The target is interleukin-7.

Target sequence: MYLYVLLACVSWVLESHSAPMKIVSGSTQDNHTAVCAEIEKELMADNVTYKGSFERPQNTSEELCYGKFIEGFISTLNNISTKHKNDWHIEKVCKNMRQLTKICPKLKLTGHNCITEKSNFSKFKEALQSVVISIEGWKSCKRIKGVL

Starting binder, a 70-residue minibinder: GFRELFEEFQLRMIRDVESEEDARRAFQEFVERLLREYERRRENGGSEEDERELIRLLAQGIETFGIFFN

Here is the predicted structure of the unmutated complex.
């Protein structure tokens, strides 16, 4: 019963117009690459090391988990920023990571088993940078302009 | 199985999709592969759980497809 209704909806989606509203413009550079580059720049400029335990992704290549990993990074950076208000590099990284989630709908995907592990700050930064570099390499992170 | 086909669809949406046509093609292939797997299972004695899982993944596929628009 539900199956036939759902298949009808699927058919409608697949048979909806092949987007004569084509957007030919401007995919030579996506805004996400500039945001990622800014994050990398601020991470390299920050030479402060914090003691303690930090949550980092266990597998930084798990792209389906990047949205969840980014949320975890933001949470951790926000905590650091409130404790150490004179480290404006960390504050900028956090701000830019929030911007990245706003402009990239791909980060709304949620994967299974998005595993994190405890680490020192150096390993945490390495993981954050690895994820950001991977996202920077994505072909596009903007919303698709079109009609369903 | 079913779940692996859905994960492959999600990865394709992340890695390869830049346009509406790309997204539609990825979704169409996902649906076709799901239906083939469902038919294969029915030929081998299928179950009501197979139909429920198919419905769930098709619904999730529609939701995933919509995330990338607007």
């Amino acid at each position: 019963m539900y199956l036939y209704v759902l298949l009808a909806c699927v058919s409608w989606v697949l048979e909806s117009h092949s987007a004569p509203m084509k957007i030919v413009s401007g995919s030579t550079q996506d805004n996400h690459t500039a945001v990622c580059a800014e994050i990398e720049k601020e991470l390299m400029a920050d030479n402060v090391t914090y003691k303690g335990s930090f949550e980092r992704p266990q597998n930084t290549s798990e792209e389906l988990c990047y949205g969840k990993f980014i949320e975890g990074f933001i949470s951790t950076l926000n905590n650091i920023s409130t404790k150490h208000k004179n480290d404006w590099h960390i504050e900028k990284v956090c701000k830019n990571m929030r911007q990245l989630t706003k402009i990239c709908p791909k980060l709304k995907l949620t994967g299974h088993n998005c595993i994190t592990e405890k680490s020192n700050f150096s390993k945490f930064k390495e993981a954050l940078q690895s994820v950001v570099i991977s996202i920077e390499g994505w072909k596009s992170c903007k919303r698709i302009k079109g009609v369903l | 199985g079913f779940r692996e086909l859905f994960e492959e669809f999600q990865l394709r949406m992340i890695r390869d999709v830049e346009s509406e046509e790309d997204a539609r093609r990825a979704f169409q292939e996902f649906v076709e592969r799901l239906l083939r797997e469902y038919e294969r299972r029915r030929e081998n004695g299928g179950s009501e759980e197979d139909e429920r899982e198919l419905i769930r993944l098709l619904a999730q596929g529609i939701e995933t497809f919509g995330i990338f628009f607007n």

All the structures and binding effects described here are predicted by computer, and none has been measured.

## Candidate 1: position 68

Binder F68, in helix 3, rests against target K106, L109 and I144 and forms a backbone hydrogen bond with I144. What does F68->M do?

It is predicted to stabilize the complex, and this candidate becomes the working design. M68 keeps K106, I144 and the hydrogen bond, while binder T64 takes over the contact with L109. A flexible, unbranched side chain may fit here more easily than a rigid ring.

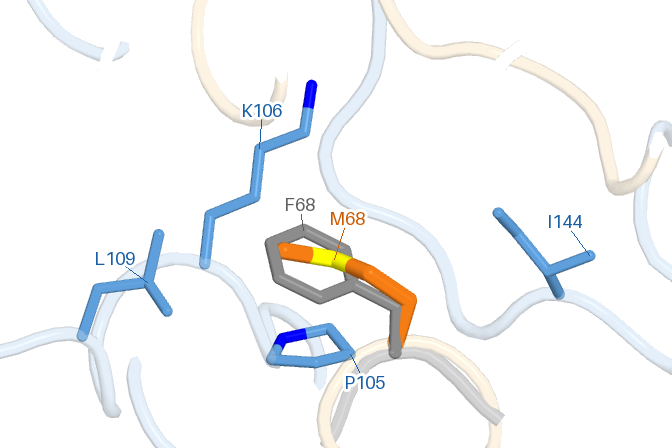
F68->M beside target P105, K106, L109 and I144, with the old side chain gray, the new one orange and target residues blue. Only one of the repeated predictions is pictured each time, with dashes for its possible hydrogen bonds; the text counts only contacts that most of the models share.

## Candidate 2: two sites on helix 3

Binder I55 touches target Y2, L3 and L6, and binder F69 lies along target I144, K145 and G146. How does I55->T/F69->M fare?

The pair is predicted to be harmful and is dropped. T55 loses target L3, and M69 loses target G146. Both side chains cover less of the target, so either could be responsible.

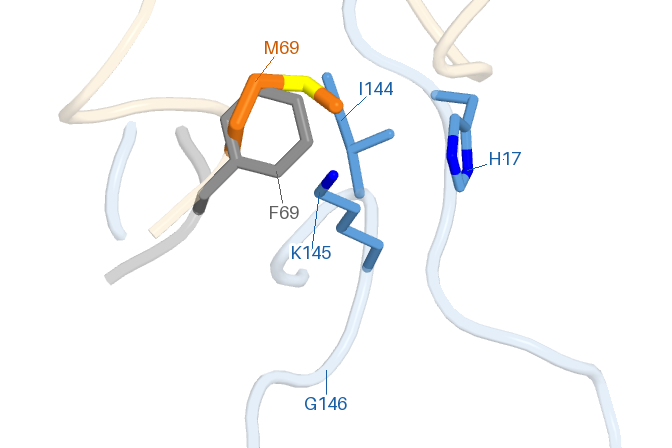
F69->M near target I144, K145 and G146.

## Candidate 3: position 69

Can F69->L, on its own, replace the binder's ring against target I144, K145 and G146?

The edit is predicted to destabilize the complex severely, so F69 stays. L69 touches target I144 and L148 but leaves K145 and G146. Leucine is hydrophobic too, which suggests that this loop needs the broad, flat face of the ring.

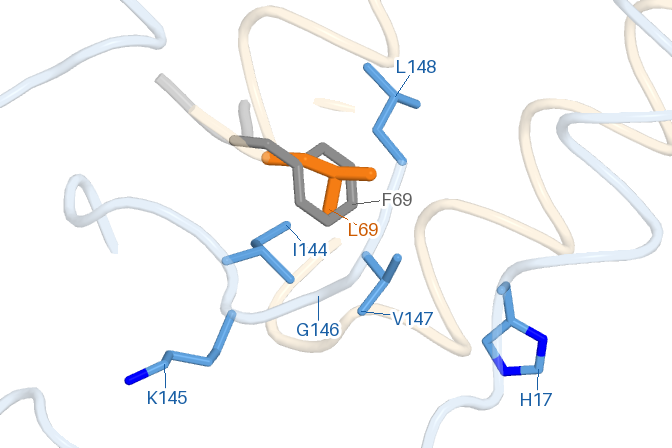
F69->L beside the target loop from I144 to L148.

## Candidate 4: helices 2 and 3

Binder R24 hydrogen-bonds to the backbone of target V13. Binder T64 touches target L109, I67 meets target P105, K108 and L109, and F69 covers the I144 loop. What follows from R24->L/T64->I/I67->L/F69->K?

The set is predicted to be very harmful and is discarded. L24 trades the hydrogen bond for contact with target H17. I64 retains target L109, L67 keeps only target K108, and K69 hardly reaches the loop. Losing the ring probably contributes, though the edits cannot be separated.

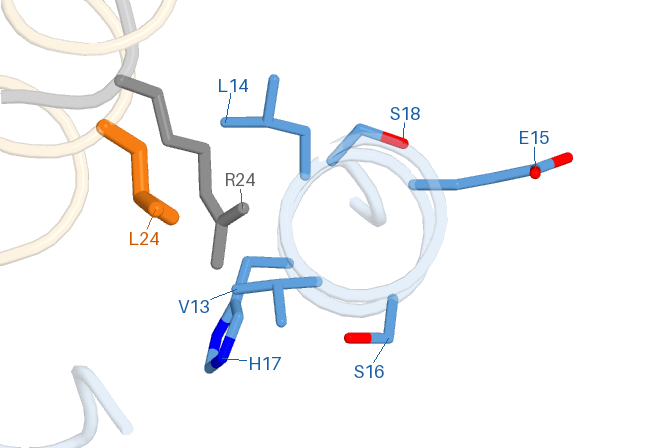
R24->L near target V13, S16 and H17.

## Candidate 5: positions 3 and 62

Binder R3, in helix 1, hydrogen-bonds to target H112, while binder I62, in helix 3, touches target C9 and V10. Does R3->E/I62->W help or hurt?

Together the edits are predicted to be helpful, and both enter the working design. E3 has no lasting target contact, and W62 lies against target C9 and W12. The binder shifts, taking its F27 away from target V10, V13 and L14. Tryptophan's large surface may suit this hydrophobic helix, but neither edit is tested alone.

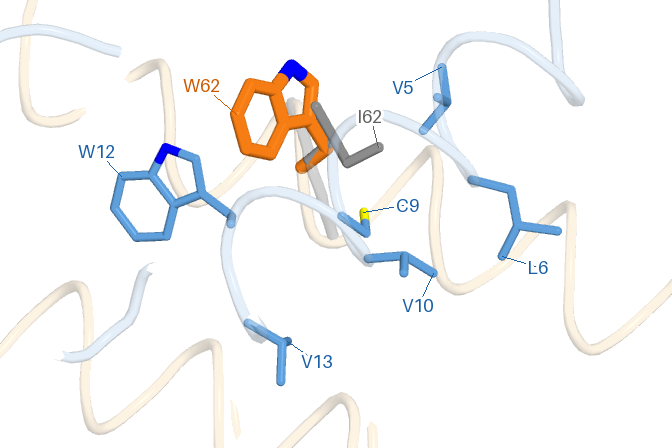
I62->W beside target C9, V10, W12 and V13.

## Candidate 6: four polar residues

Binder Q10 touches target L64, and binder E20 touches target G146. Binder Q10, R24 and N70 also hydrogen-bond with target T110, V147 and R143, respectively. What about Q10->M/E20->R/R24->P/N70->D?

A large destabilization is predicted, and the working design stands. M10 touches target L64 and T110, and R20 moves to target I144, but all three hydrogen bonds vanish. Proline may also strain binder helix 2.

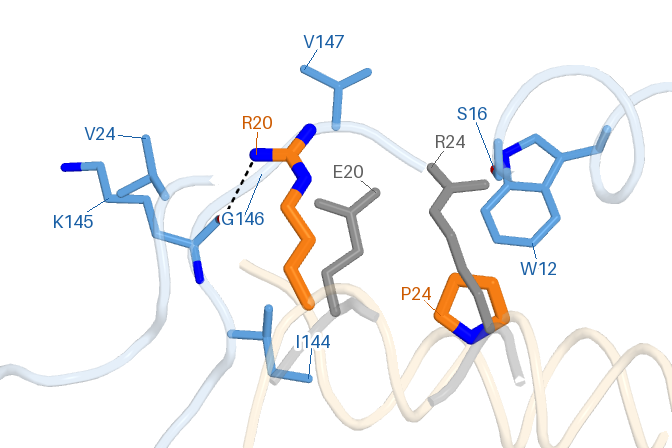
E20->R/R24->P near target W12, S16, I144, G146 and V147.

## Candidate 7: around the target's tail

Binder E18 touches target K139 and S140, E20 touches target G146, F65 meets target W12 and L148, and M68 meets target K106 and I144. How does the complex respond to E18->D/E20->Q/F65->Y/M68->A?

The combination is predicted to be highly harmful and is left behind. No reliable binding arrangement emerges, so new contacts cannot be read. Alanine may leave a gap where methionine sat.

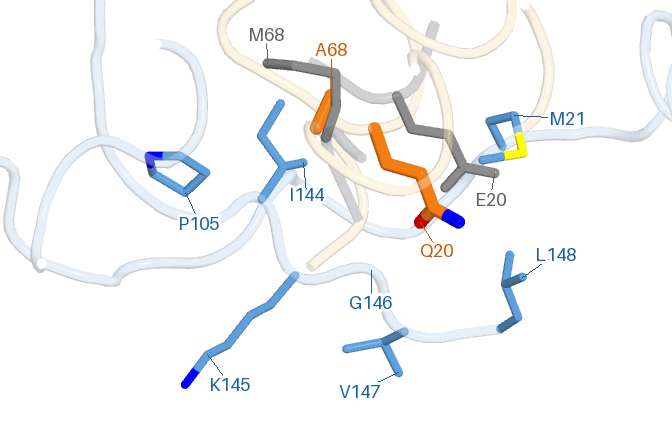
E20->Q/M68->A near target P105, I144 and G146.

## Candidate 8: positions 14 and 28

Binder I14, in helix 1, nestles among target E63, L64, L109 and W138, and its backbone hydrogen-bonds to target K106. Binder Q28 only grazes target S16. Does I14->L/Q28->H matter?

It is predicted to destabilize the complex and is not kept. Binder L14 retains all those contacts, H28 makes no consistent ones, and binder Q10 loses its hydrogen bond to target T110. These small differences do not clearly explain the result.

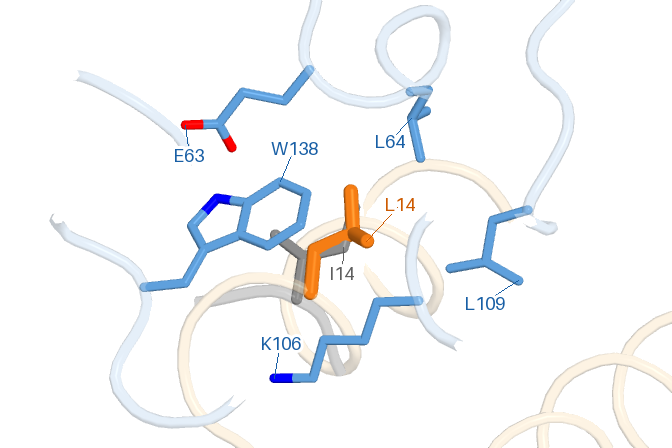
I14->L among target E63, L64, K106, L109 and W138.

## Candidate 9: keeping the charges

Binder E20 touches target G146, and binder R24 leans on target W12 while hydrogen-bonding to the V147 backbone. Is E20->D/R24->K, which preserves both charges, an even exchange?

The swap is predicted to be harmful, so it is dropped. D20 touches target M21 instead, and K24 meets target W12 and S16 without the hydrogen bond. Reach and shape may count here as well as charge.

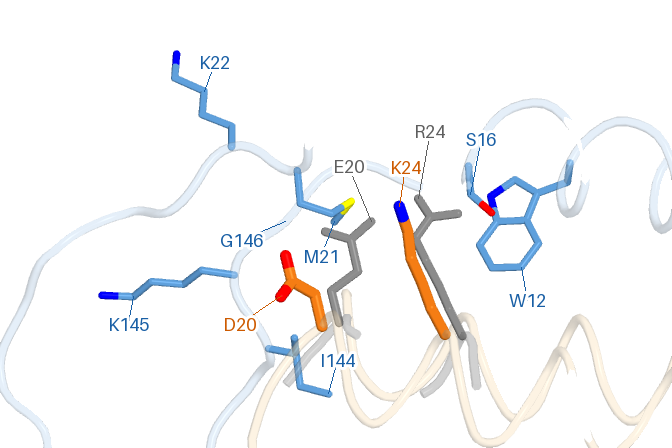
E20->D/R24->K near target W12, S16, M21 and G146.

## Candidate 10: positions 14, 18, 19 and 67

Binder I14 sits by target L64, L109 and W138. In the following binder loop, E18 touches target K139 and S140, and S19 brushes target I144. Binder I67 meets target P105 and K108. What comes of I14->E/E18->P/S19->T/I67->R?

Severe destabilization is predicted, with no dependable placement of the binder, and the edits are discarded. Burying glutamate among hydrophobic residues is one plausible cost, and putting arginine beside target K108 is another.

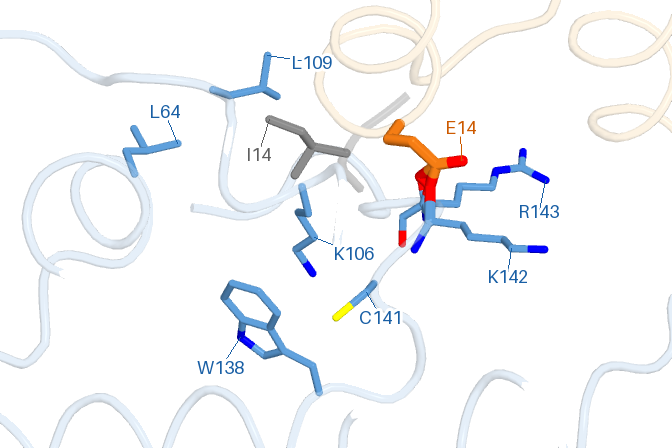
I14->E near target L64, K106, L109 and W138.

## Candidate 11: helix 2 and position 69

Binder A23 and V31 lightly touch target I144 and V13, respectively. Binder F27 meets target C9, and F69 covers target I144, G146 and L148. Where does A23->I/F27->L/V31->K/F69->D lead?

This candidate is predicted to be very harmful and is set aside. The model finds no convincing complex. Two new charges face largely nonpolar surfaces, which could be costly.

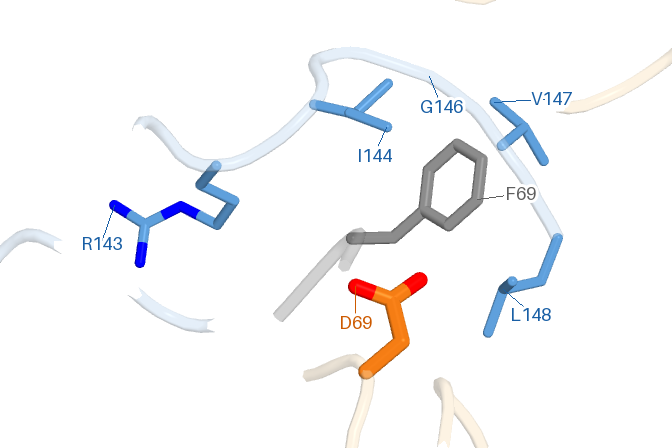
F69->D, laid onto the working design's pose, near target I144, G146 and L148.

## Candidate 12: two sites on helix 2

With binder E20 against target G146 and binder F27 against target C9, what is the effect of E20->A/F27->Y?

The prediction is a less stable complex, so neither edit stays. A20 only skims target I144, and Y27 moves to target V13. The shorter side chain or the added hydroxyl could be the cause.

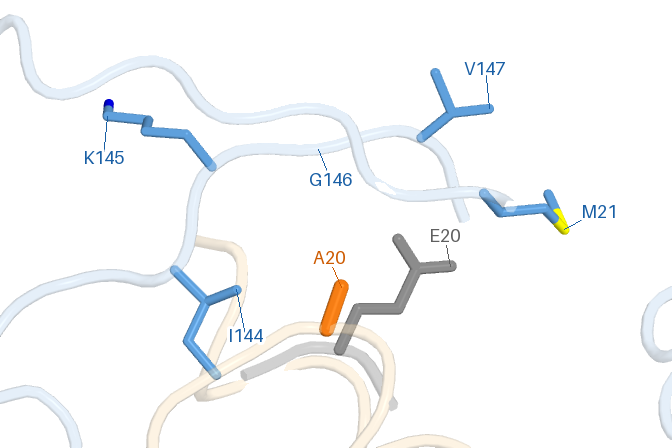
E20->A near target I144 and G146.

## Candidate 13: positions 27 and 68

Binder F27 touches target C9, and binder M68 sits against target K106 and I144. How does F27->Y/M68->L compare with the working design?

It is predicted to be harmful and is not adopted. L68 keeps methionine's contacts and adds target P105, while Y27 meets target V10 and L14. The binder shifts, and its W62 leaves target W12. F27->Y recurs from the previous candidate, so leucine need not be at fault.

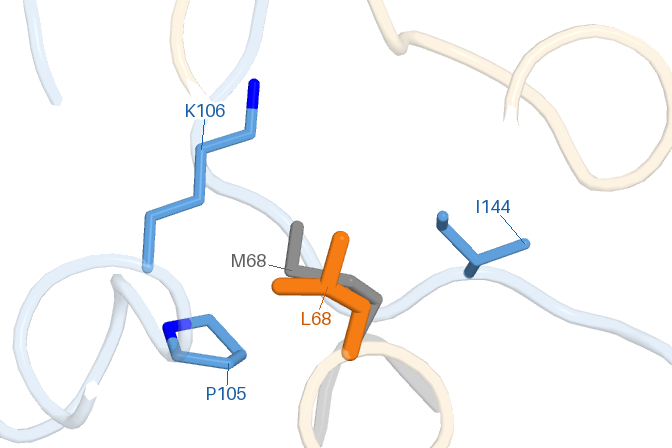
M68->L beside target P105, K106 and I144.

## Candidate 14: all three helices

Binder M13 and G66 graze target K106 and L148, respectively. Binder R24 engages target W12 and V147, and I55 touches target Y2. What happens with M13->Q/R24->Y/I55->V/G66->V?

The set is predicted to be harmless but no improvement, so the working design is unchanged. Y24 lies against target V13 and hydrogen-bonds to target H17, Q13 gains a backbone hydrogen bond to target K106, and V55 meets target L3. V66 remains peripheral. These gains may offset the loss of target W12 and V147 as the binder shifts.

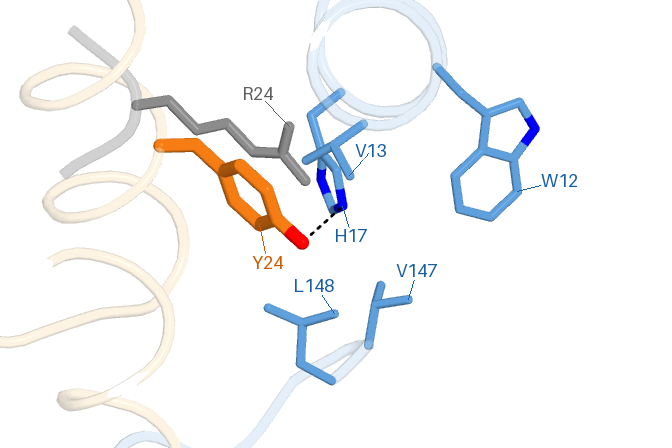
R24->Y near target W12, V13, H17 and V147.

## Candidate 15: positions 24 and 68

Binder R24 contacts target W12 and V147, and binder M68 contacts target K106 and I144. Does R24->I/M68->E suit these surroundings?

It is predicted to destabilize the complex greatly and is dropped. E68 keeps methionine's contacts, but I24 touches only target H17. The binder moves, losing its hydrogen bonds to target V147 and T110. A charge against target I144 may be unfavorable even with a lysine nearby.

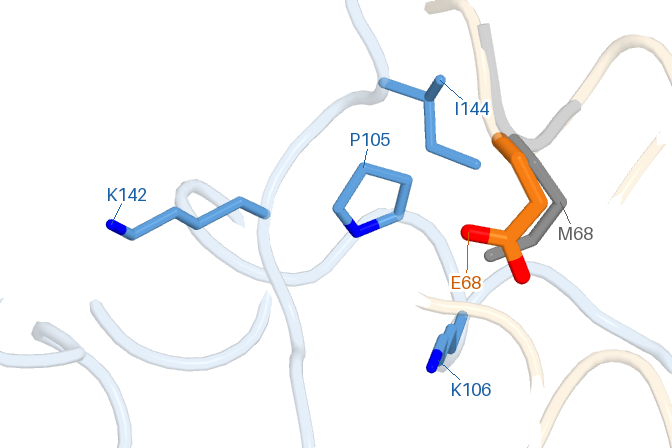
M68->E beside target P105, K106 and I144.

## Candidate 16: positions 11, 15, 28 and 69

Binder L11 rests on target L64, R15 forms a salt bridge with target E63, Q28 skims target S16, and F69 covers the I144 loop. What does L11->N/R15->D/Q28->G/F69->S bring?

The predicted harm is large, no trustworthy complex appears, and the edits are abandoned. D15 would probably repel target E63, while N11 and S69 give up hydrophobic surface.

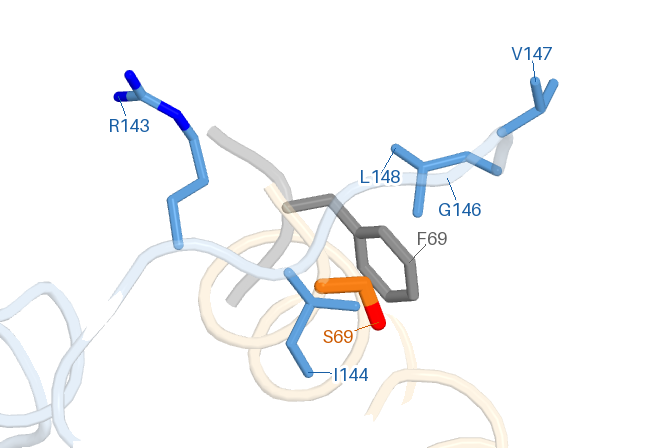
F69->S, laid onto the working design's pose, near target I144, G146 and L148.

## Candidate 17: positions 10, 19, 28 and 55

Binder Q10 touches target L64 and hydrogen-bonds to the T110 backbone. Binder S19 and Q28 just reach target I144 and S16, respectively, and I55 touches target Y2. How does Q10->L/S19->T/Q28->R/I55->T turn out?

These edits are predicted to stabilize the complex, and all join the working design. L10 gives up the hydrogen bond but stays on target L64. R28 reaches target L14 and hydrogen-bonds to its backbone, while T19 and T55 have only slight contact. The leucine pairing and arginine's reach may both help, though no edit is isolated.

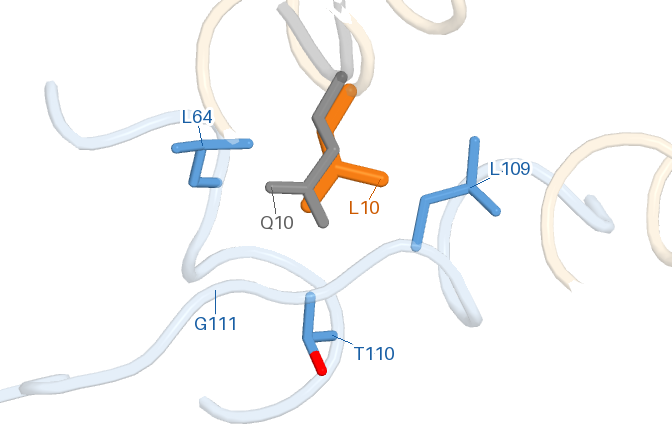
Q10->L near target L64, L109 and T110.

## Candidate 18: positions 38 and 69

Binder Y38, in helix 2, has no regular target contact, whereas F69 spans target I144, G146 and L148. What results from Y38->R/F69->Q?

The pair is predicted to be harmful and is not carried forward. R38 merely brushes target Y2, Q69 keeps only target I144, and binder R24 loses its hydrogen bond to target V147. Reduced coverage of the loop is a likely reason.

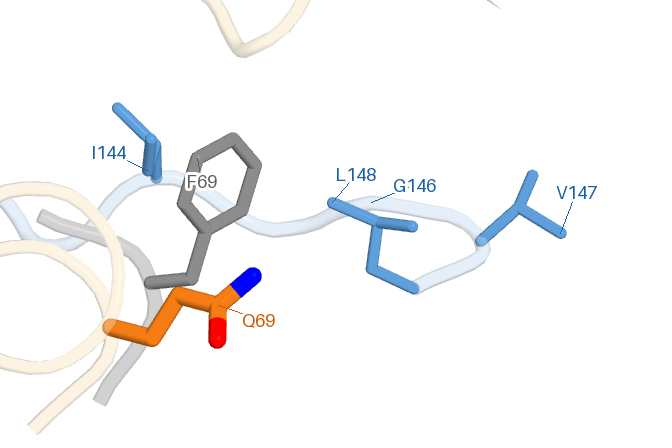
F69->Q near target I144, G146 and L148.

## Candidate 19: positions 59 and 69

Binder A59 lightly touches target L6, and F69 again covers target I144, G146 and L148. What does A59->V/F69->Q do?

Destabilization is predicted, so the working design stays. V59 still hardly meets target L6, and Q69 only grazes target R143 and I144. With F69->Q shared between two losing candidates, the missing ring is the probable cause.

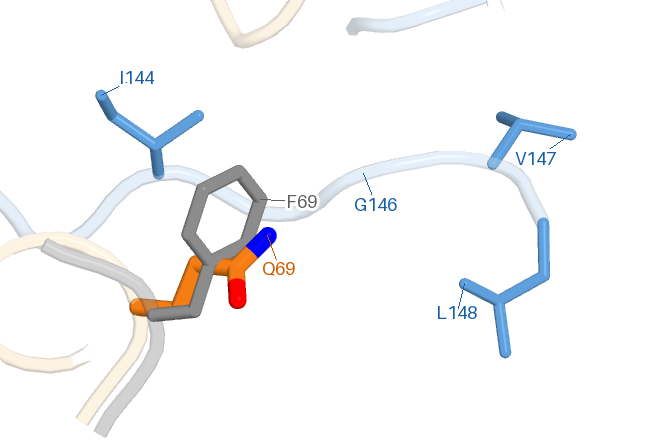
F69->Q beside target I144, G146, V147 and L148.

## The resulting design

The best design is candidate 17, carrying R3->E/Q10->L/S19->T/Q28->R/I55->T/I62->W/F68->M. It is predicted to form a far more stable complex than the starting binder, and its interface is modelled with confidence.

Final sequence: GFEELFEEFLLRMIRDVETEEDARRAFREFVERLLREYERRRENGGSEEDERELTRLLAQGWETFGIMFN

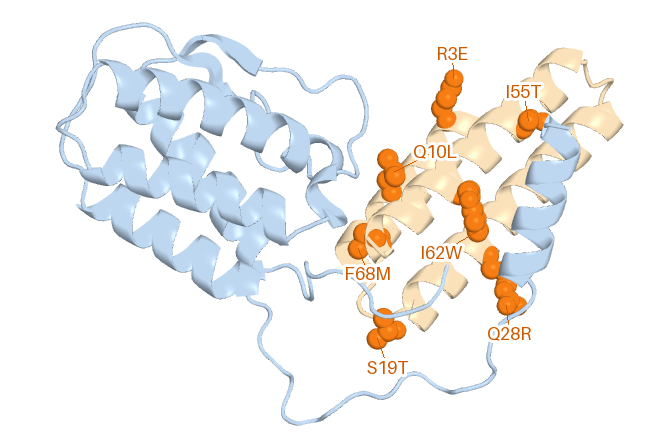
The whole final complex, with the target pale blue, the binder pale orange and side chains that differ from the start shown as orange spheres.

## What this target wants

The clearest predicted preferences lie at the end of binder helix 3. They favor phenylalanine at 69, across target I144, G146 and L148, and methionine over phenylalanine at 68, against target P105, K106 and I144. Backbone hydrogen bonds from binder 68 and 70 to target I144 and R143 accompany this packing.

The remaining advice rests on grouped edits and modelled contacts. On binder helix 1, the predictions favor leucines at 10 and 11 against target L64, isoleucine at 14 against target L109 and W138, and arginine at 15 opposite target E63. Arginines at binder 24 and 28 reach the backbone of target V147 and L14, although tyrosine at 24 appears tolerable. Hydrophobic binder V31, L58 and W62 cover target V10, L6 and V13, while binder F65 meets target L148 and I67 meets target K108 and L109.

The predictions argue against giving up the ring at binder 69, even for leucine. More tentatively, they disfavor charges at the hydrophobic binder positions 14, 31, 67 and 68, an acid at 15, proline at 24 and tyrosine at 27.